User: What chemical problem does this site on the Variovorax DUF5329 domain-containing protein pose for a nanobody?

Target sequence: MASFRFLRAALLTLLLGASAVLAQATPSDAEDKLIDTLIQRVSKMSAMVFLRNGNEYNAADAAKHMQAKYDYFKKELATAEDFIERCASRSEMTGQAYKVKLNNGAVRDANEFLNSELRALRQQGKKSSG

Starting nanobody: QVQLQESGGGLVQAGGSLRLSCAASGNISLFELVGWYRQAPGKERELVASIFKDGSTNYADSVKGRFTISRDNAKNTVYLQMNSLKPEDTAVYYCAARFAVFGGRIRPGPNEYDYWGQGTQVTVSS

This is the structural model for those sequences.
């Protein structure tokens, strides 16, 4: 048994673990507002149905759930992209991707849909800034 | 990764008491609802007791007056104190949590929760 390799691996793990703990992030005010804007846009998408764990949710309930997950994980997030990935992409219980059903009956990943919305919002911010 | 870990189960004589604990790896005060469920062999999983973020509670009729749910936010733990245990209380007890509650529903279905614990066996001997 290679006890010297074991001690070296344990020391490296401790250093990396400490760095990971110190890498806490909280979104900037700008990113927080962008996340709030995304959640509000979802809440107003009254024609869309959100699919989670075999259940359908209206947009308002989906937005409420996304807000609650954001509140829980906020200290681990830096960007609106992080928010989409952590809070709006998959079920904690099953790991299955969230889906959205559009007006035309098309079903998409919520992750893809929300990233598309975020890209539009970031493009709008660039135009207004100049 | 958020995890719920139950403990405190075991074998106890009828009329006895147990206290179950559900420890969360994250901040348990941010869940809108934490509940205890139980499942006996061949039966559906049923709600035993639940506690809302605002501290209000709900109990199954079969356990009212005998069981008490409580929360200690400093310890990230929800408890189920079970007194005057009966053989029909024998089951696997599960802790479950959900981030949000919709439409004021007190008794959500199992797939509406965000996290489930692994369960702890409670056996009440006659």
């Amino acid at each position: 048994m290679a006890s010297f390799r074991f001690l070296r691996a344990a020391l490296l793990t401790l250093l990396l673990g400490a760095s990971a703990v110190l890498a806490q992030a909280t979104p900037s005010d700008a990113e927080d507002k962008l996340i709030d804007t995304l959640i509000q846009r979802v809440s107003k998408m009254s024609a869309m149905v959100f699919l989670r764990n075999g259940n359908e949710y209206n947009a308002a309930d989906a937005a409420k759930h996304m807000q609650a997950k954001y509140d829980y994980f906020k200290k681990e997030l830096a960007t609106a992209e992080d928010f989409i990935e952590r809070c709006a992409s998959r079920s904690e219980m099953t790991g299955q991707a969230y889906k959205v059903k559009l007006n035309n009956g098309a079903v998409r990943d919520a992750n893809e849909f929300l990233n598309s919305e975020l890209r539009a919002l970031r493009q709008q911010g660039k135009k207004s800034s100049g | 990764q958020v995890q719920l870990q139950e403990s405190g189960g075991g074998l106890v004589q009828a009329g006895g008491s147990l206290r179950l604990s559900c420890a969360a790896s994250g901040n348990i005060s941010l869940f809108e609802l934490v509940g205890w469920y139980r499942q006996a062999p061949g039966k559906e999983r049923e709600l035993v007791a639940s506690i809302f973020k605002d501290g209000s509670t709900n109990y199954a009729d079969s356990v009212k007056g005998r069981f008490t749910i409580s929360r200690d936010n400093a310890k990230n733990t929800v408890y189920l104190q079970m007194n005057s245990l009966k053989p029909e209380d024998t089951a696997v007890y599960y802790c479950a949590a959900r981030f949000a509650v919709f439409g004021g529903r007190i008794r959500p279905g199992p797939n509406e929760y965000d996290y489930w614990g692994q369960g702890t066996q409670v056996t009440v001997s006659s």

Reply: The site spans helix, strand and loop, mixing aromatic rings with charges of both signs. A binder must cover the nonpolar surfaces while finding partners for polar groups that lose their water. Every structure and outcome here reflects a prediction model's view of the interface, not a laboratory measurement. Numbering runs sequentially along each chain, without an antibody scheme.

User: Taking the start as the incumbent, the design to beat, what do Leu30Ile in CDR1 and Asp114Asn in CDR3 do?

Reply: This mutant ranks far worse and cannot be placed reliably. In the incumbent, Leu30 touches target Tyr72, while Asp114 forms a salt bridge with target Arg52 and hydrogen bonds with His65 and the Met93 backbone. Losing the charge could be costly, but the substitutions are not separated.

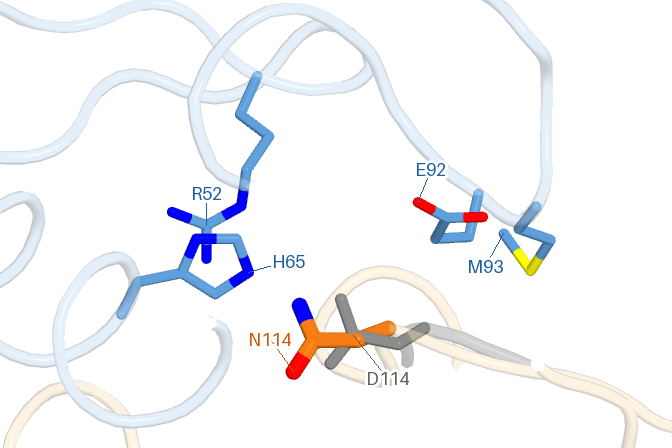
Asp114Asn is shown with the old side chain gray, the new one orange, and target Arg52, His65, Glu92 and Met93 blue. Dashes in these pictures mark polar contacts in a single prediction; the description keeps to bonds found in a majority of the models.

User: What about Phe31Leu in CDR1 with Tyr115Trp in CDR3?

Reply: The modelled interface improves, making this the incumbent. Leu31 keeps phenylalanine's contact with target Tyr72. Trp115 still touches and hydrogen-bonds to target Glu92, and also reaches Tyr72 and Phe73, which binder Val2 no longer contacts. The larger ring may help, though either substitution could be responsible.

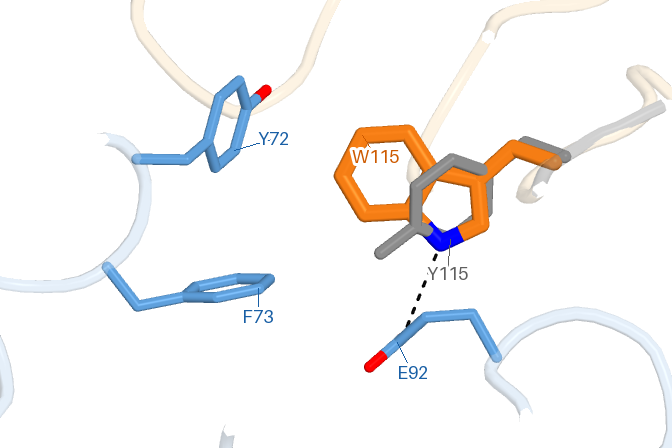
Tyr115Trp is shown with target Tyr72, Phe73 and Glu92.

User: How does Leu30Tyr fare on that design?

Reply: It is a poorer predicted binder and is dropped. Tyrosine retains leucine's contact with target Tyr72 and adds Asp71, so the contacts do not explain the decline.

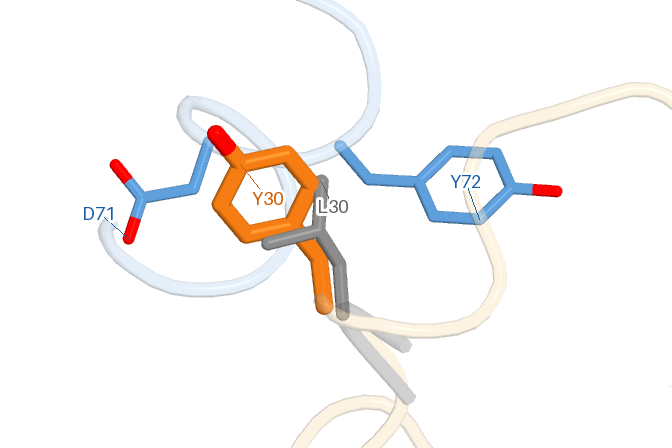
Leu30Tyr is shown with target Asp71 and Tyr72.

User: Suppose Leu31Phe and Trp115Tyr come with Arg98Gly and Ala100Val in CDR3?

Reply: The mutant ranks better and becomes the incumbent, differing from the start only by Gly98 and Val100. Valine touches target His65 as well as Lys64, which alanine already reaches. Neither residue at 98 has a steady target contact. Phe31 stays against target Tyr72, while Tyr115 keeps Glu92 but gives up the aromatic contacts.

Binder Glu32 also gains a salt bridge to target Lys64, and binder Phe102 and Glu112 reach Arg52, although binder Phe99 and Val101 lose contacts. Glycine may let the loop settle differently while valine fills more space, but neither is tested alone.

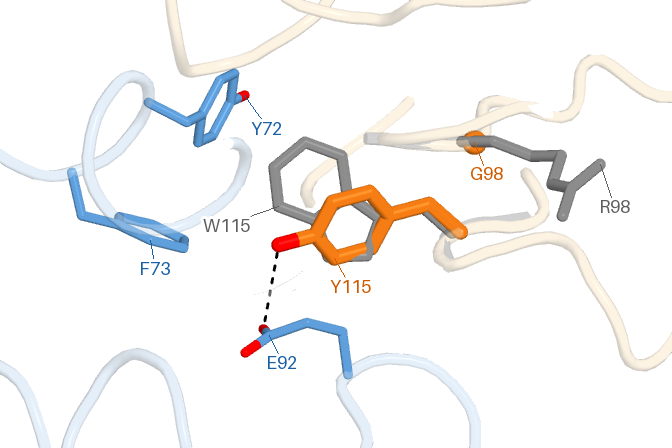
Trp115Tyr and Arg98Gly are shown with target Tyr72, Phe73 and Glu92.

User: And Phe31Ile by itself?

Reply: It is predicted to be strongly deleterious. Isoleucine still touches target Tyr72, but the binder loses Glu32's salt bridge to Lys64, Asp114's backbone bond to Met93 and Tyr115's hydrogen bond to Glu92. Since leucine appears here in an earlier incumbent, branching next to the backbone may matter more than losing the ring, though the backgrounds differ.

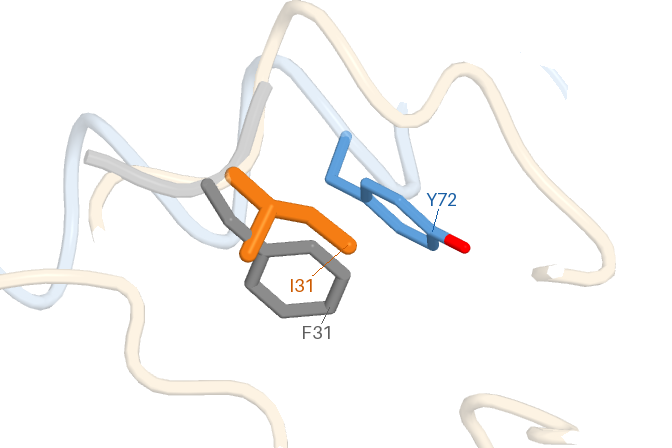
Phe31Ile is shown with target Tyr72.

User: What happens with Phe99Met and Phe102Ser in CDR3?

Reply: The modelled interface deteriorates sharply, leaving no dependable arrangement. The incumbent's Phe99 rests on Ala68, Lys69 and Tyr72 of the target helix, and its Phe102 lies against target Arg52, Tyr57, Asp61 and His65. Flexible methionine and small, polar serine probably cover these surfaces poorly, but their separate costs are unknown.

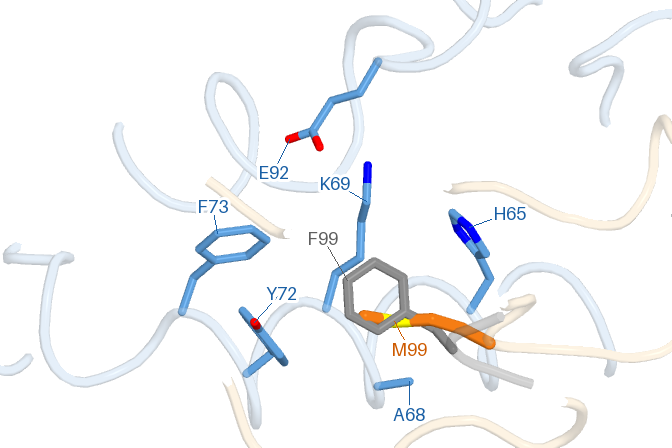
Phe99Met is shown with target His65, Ala68, Lys69, Tyr72, Phe73 and Glu92.

User: What does Asp114Glu do alone?

Reply: It ranks far worse. Glutamate keeps a hydrogen bond to target His65 and finds Lys69 and Tyr98, but loses aspartate's Arg52 salt bridge and Met93 backbone bond. Binder Glu32 also loses its salt bridge. The charge is unchanged, so the extra methylene seems to upset a closely spaced polar network.

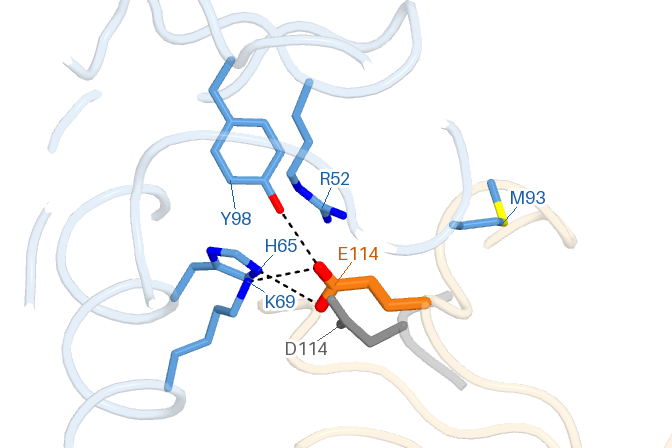
Asp114Glu is shown with target Arg52, His65, Lys69, Met93 and Tyr98, with the old binder superposed on the new pose.

User: And Asp114Glu together with Tyr115Lys?

Reply: This is a much poorer predicted binder than the incumbent, and its placement is uncertain. Lysine could in principle pair with target Glu92, but it removes the ring that lies against that residue, and it does not rescue the longer acid.

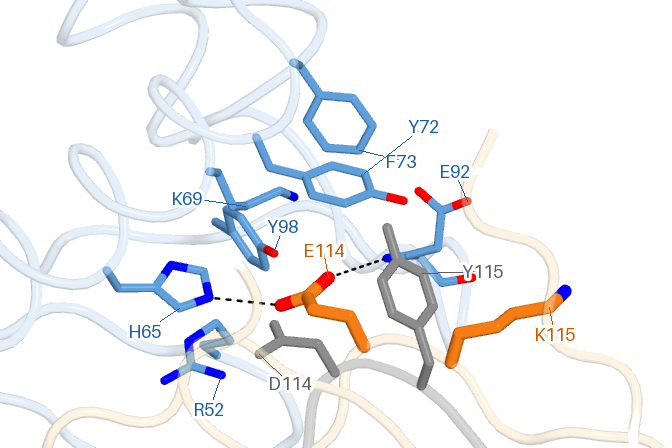
Asp114Glu and Tyr115Lys are shown with target residues including Arg52, His65 and Glu92.

User: How about Glu32Trp in CDR1 and Glu112Leu in CDR3?

Reply: The pair is predicted to be highly deleterious, with no trustworthy pose. Tryptophan cannot reproduce Glu32's salt bridge to target Lys64. Glu112 bonds to target Arg52 through its backbone, which leucine could also do, so any cost there is less obvious.

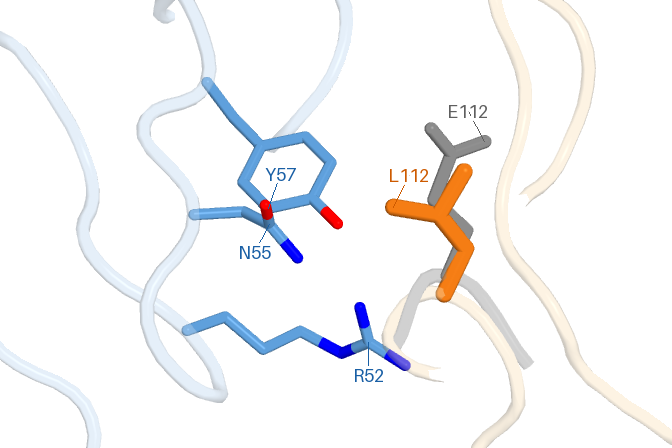
Glu112Leu is shown with target Arg52, Asn55 and Tyr57.

User: What comes of Glu32Lys, Phe102Tyr, Tyr113Gln and Tyr115Val?

Reply: The mutant ranks far worse, and its contacts cannot be assigned. Lys32 would bring a like charge toward target Lys64, and Val115 lacks the hydroxyl for Glu92. Tyr102 adds a polar group to a packed ring, while Tyr113's bond to target Arg52 uses only its backbone. No single substitution can take the blame.

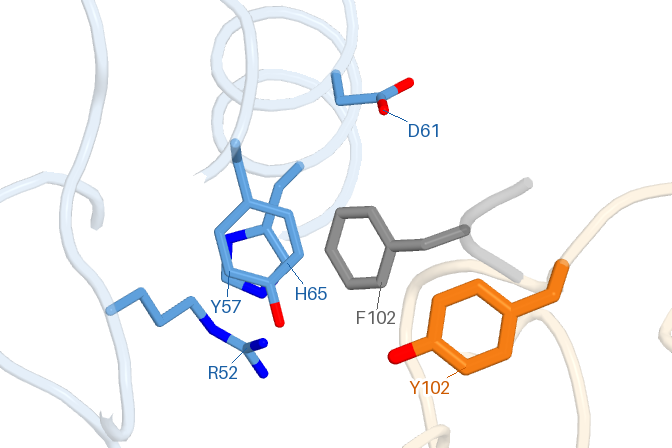
Phe102Tyr is shown with target Arg52, Tyr57, Asp61 and His65, with the mutant superposed on the incumbent's pose.

User: And Leu30Glu, Phe102Arg, Asp114Thr and Tyr115Asn?

Reply: The modelled interaction gets much weaker, without a settled geometry. Target Arg52 would lose its acidic partner and face another arginine, while the leucine against target Tyr72 and the ring against Glu92 both disappear. Any of these could contribute.

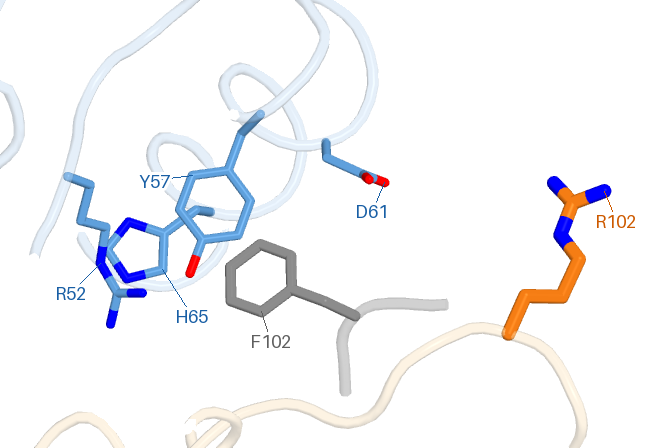
Phe102Arg is shown with target Arg52, Tyr57, Asp61 and His65, with the mutant overlaid on the incumbent's pose.

User: What if Phe99Leu accompanies Asp114Glu?

Reply: The combination ranks far worse. Leu99 keeps phenylalanine's contacts with target Ala68, Lys69 and Tyr72. Glu114 now bridges both target Arg52 and Lys69, yet again lacks the Met93 backbone bond, and binder Asn111 loses its backbone bond to Asn53. Keeping the Arg52 charge pair therefore appears insufficient, although leucine may carry its own cost.

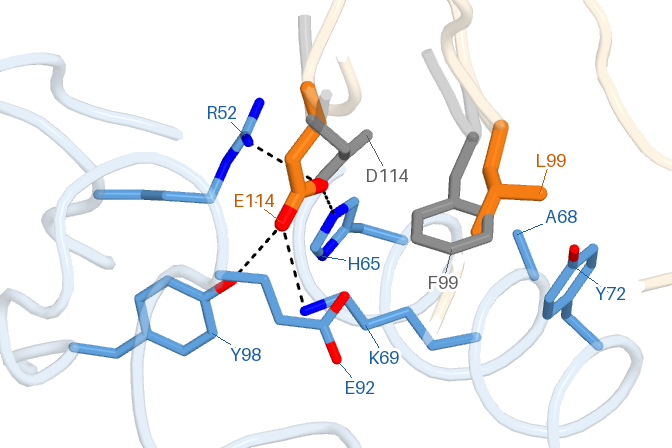
Asp114Glu and Phe99Leu are shown with target residues including Arg52, His65, Lys69 and Tyr72.

User: How do Phe31Arg and Glu32Asp fare?

Reply: They give a far poorer predicted binder that cannot be confidently positioned. Arginine puts a charge where phenylalanine meets target Tyr72, and the shorter aspartate may not reach Lys64. The incumbent remains the design carrying Gly98 and Val100.

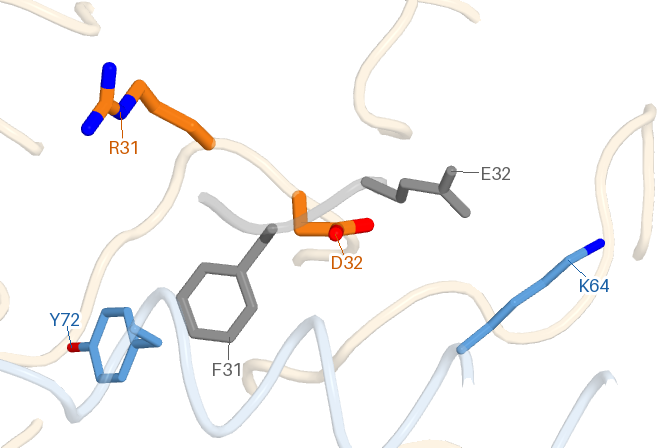
Glu32Asp and Phe31Arg are shown with target Lys64 and Tyr72.

User: What does Leu30Tyr do on this incumbent?

Reply: The modelled interaction gets stronger, and the substitution is kept. Tyrosine adds target Asp71 to leucine's Tyr72 contact. Binder Val2 regains Tyr72 and binder Val101 regains its backbone bond to Lys64, while binder Gly26 loses a backbone bond to Tyr72.

Tyr30 makes the same contacts in the earlier mutant that ranks worse. Its value thus seems to depend on the background, which differs at binder positions 31, 98, 100 and 115.

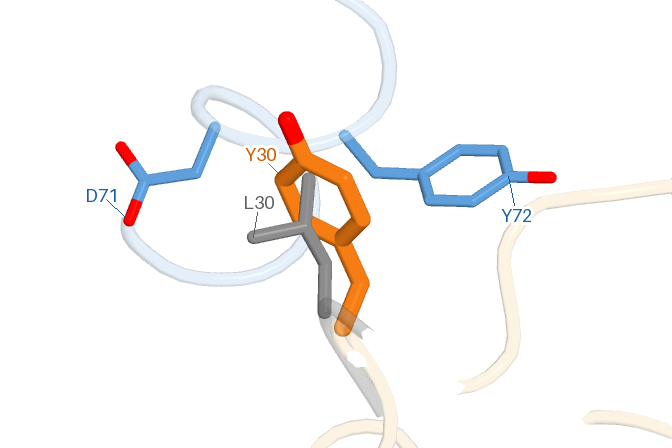
Leu30Tyr is shown with target Asp71 and Tyr72.

User: What about Phe99Trp, Val101Ala, Glu112Gly and Asp114Gly, all in CDR3?

Reply: The modelled interface deteriorates greatly, with no reliable placement, so the incumbent stands. Gly114 has no side chain to replace aspartate's bonds to target Arg52 and His65, and Trp99 may be too bulky where phenylalanine meets target Ala68, Lys69, Tyr72 and Phe73. Binder Val101 and Glu112 bond through their backbones to target Lys64 and Arg52 respectively, which their replacements could also do, but two more glycines may loosen the loop. The individual effects cannot be separated.

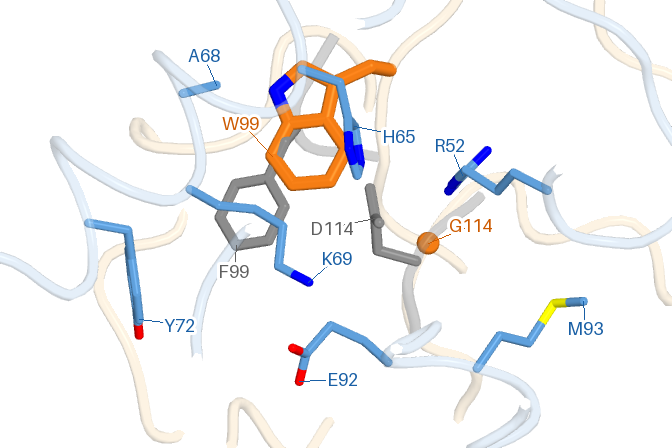
Phe99Trp and Asp114Gly are shown with target residues including Arg52, His65, Tyr72 and Met93, with the mutant superposed on the incumbent's pose.

User: Which design ranks best overall?

Reply: The one carrying Leu30Tyr, Arg98Gly and Ala100Val. It ranks far better than the start, and its interface is predicted with confidence.

Final sequence: QVQLQESGGGLVQAGGSLRLSCAASGNISYFELVGWYRQAPGKERELVASIFKDGSTNYADSVKGRFTISRDNAKNTVYLQMNSLKPEDTAVYYCAAGFVVFGGRIRPGPNEYDYWGQGTQVTVSS

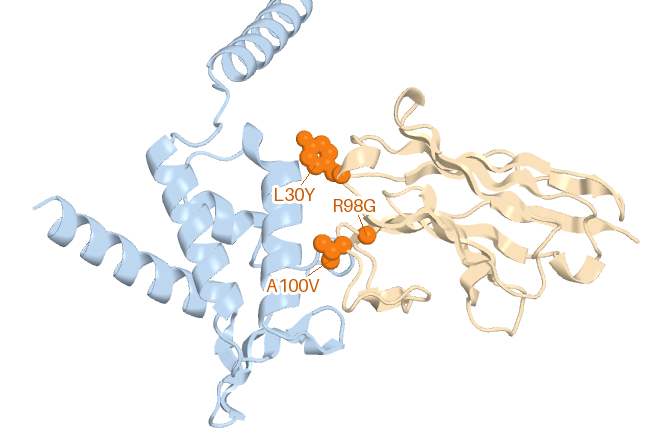
The final complex is shown with the target pale blue, the binder pale orange, and side chains that differ from the start as orange spheres.

User: What does this target want from a binder?

Reply: The predictions favor a short acid at binder position 114, where aspartate links target Arg52, His65 and Met93. Around it, the backbone of binder residues 111 to 113 bonds to target Asn53 and Arg52, and framework Trp116 covers Met93. Position 115 suits a hydrogen-bonding aromatic, tyrosine or tryptophan, facing target Glu92.

Along the target helix, they favor binder Phe99 and Phe102 for packing, Gly98 together with Val100, and Glu32 opposite target Lys64, though this evidence comes from combined substitutions. Beside target Tyr72, binder position 31 takes phenylalanine or, in one background, leucine, and Tyr30 is favored in the final context.

They argue against lengthening Asp114 or putting isoleucine at 31, and against combinations that remove the charge at 114, replace the CDR3 phenylalanines or alter Glu32.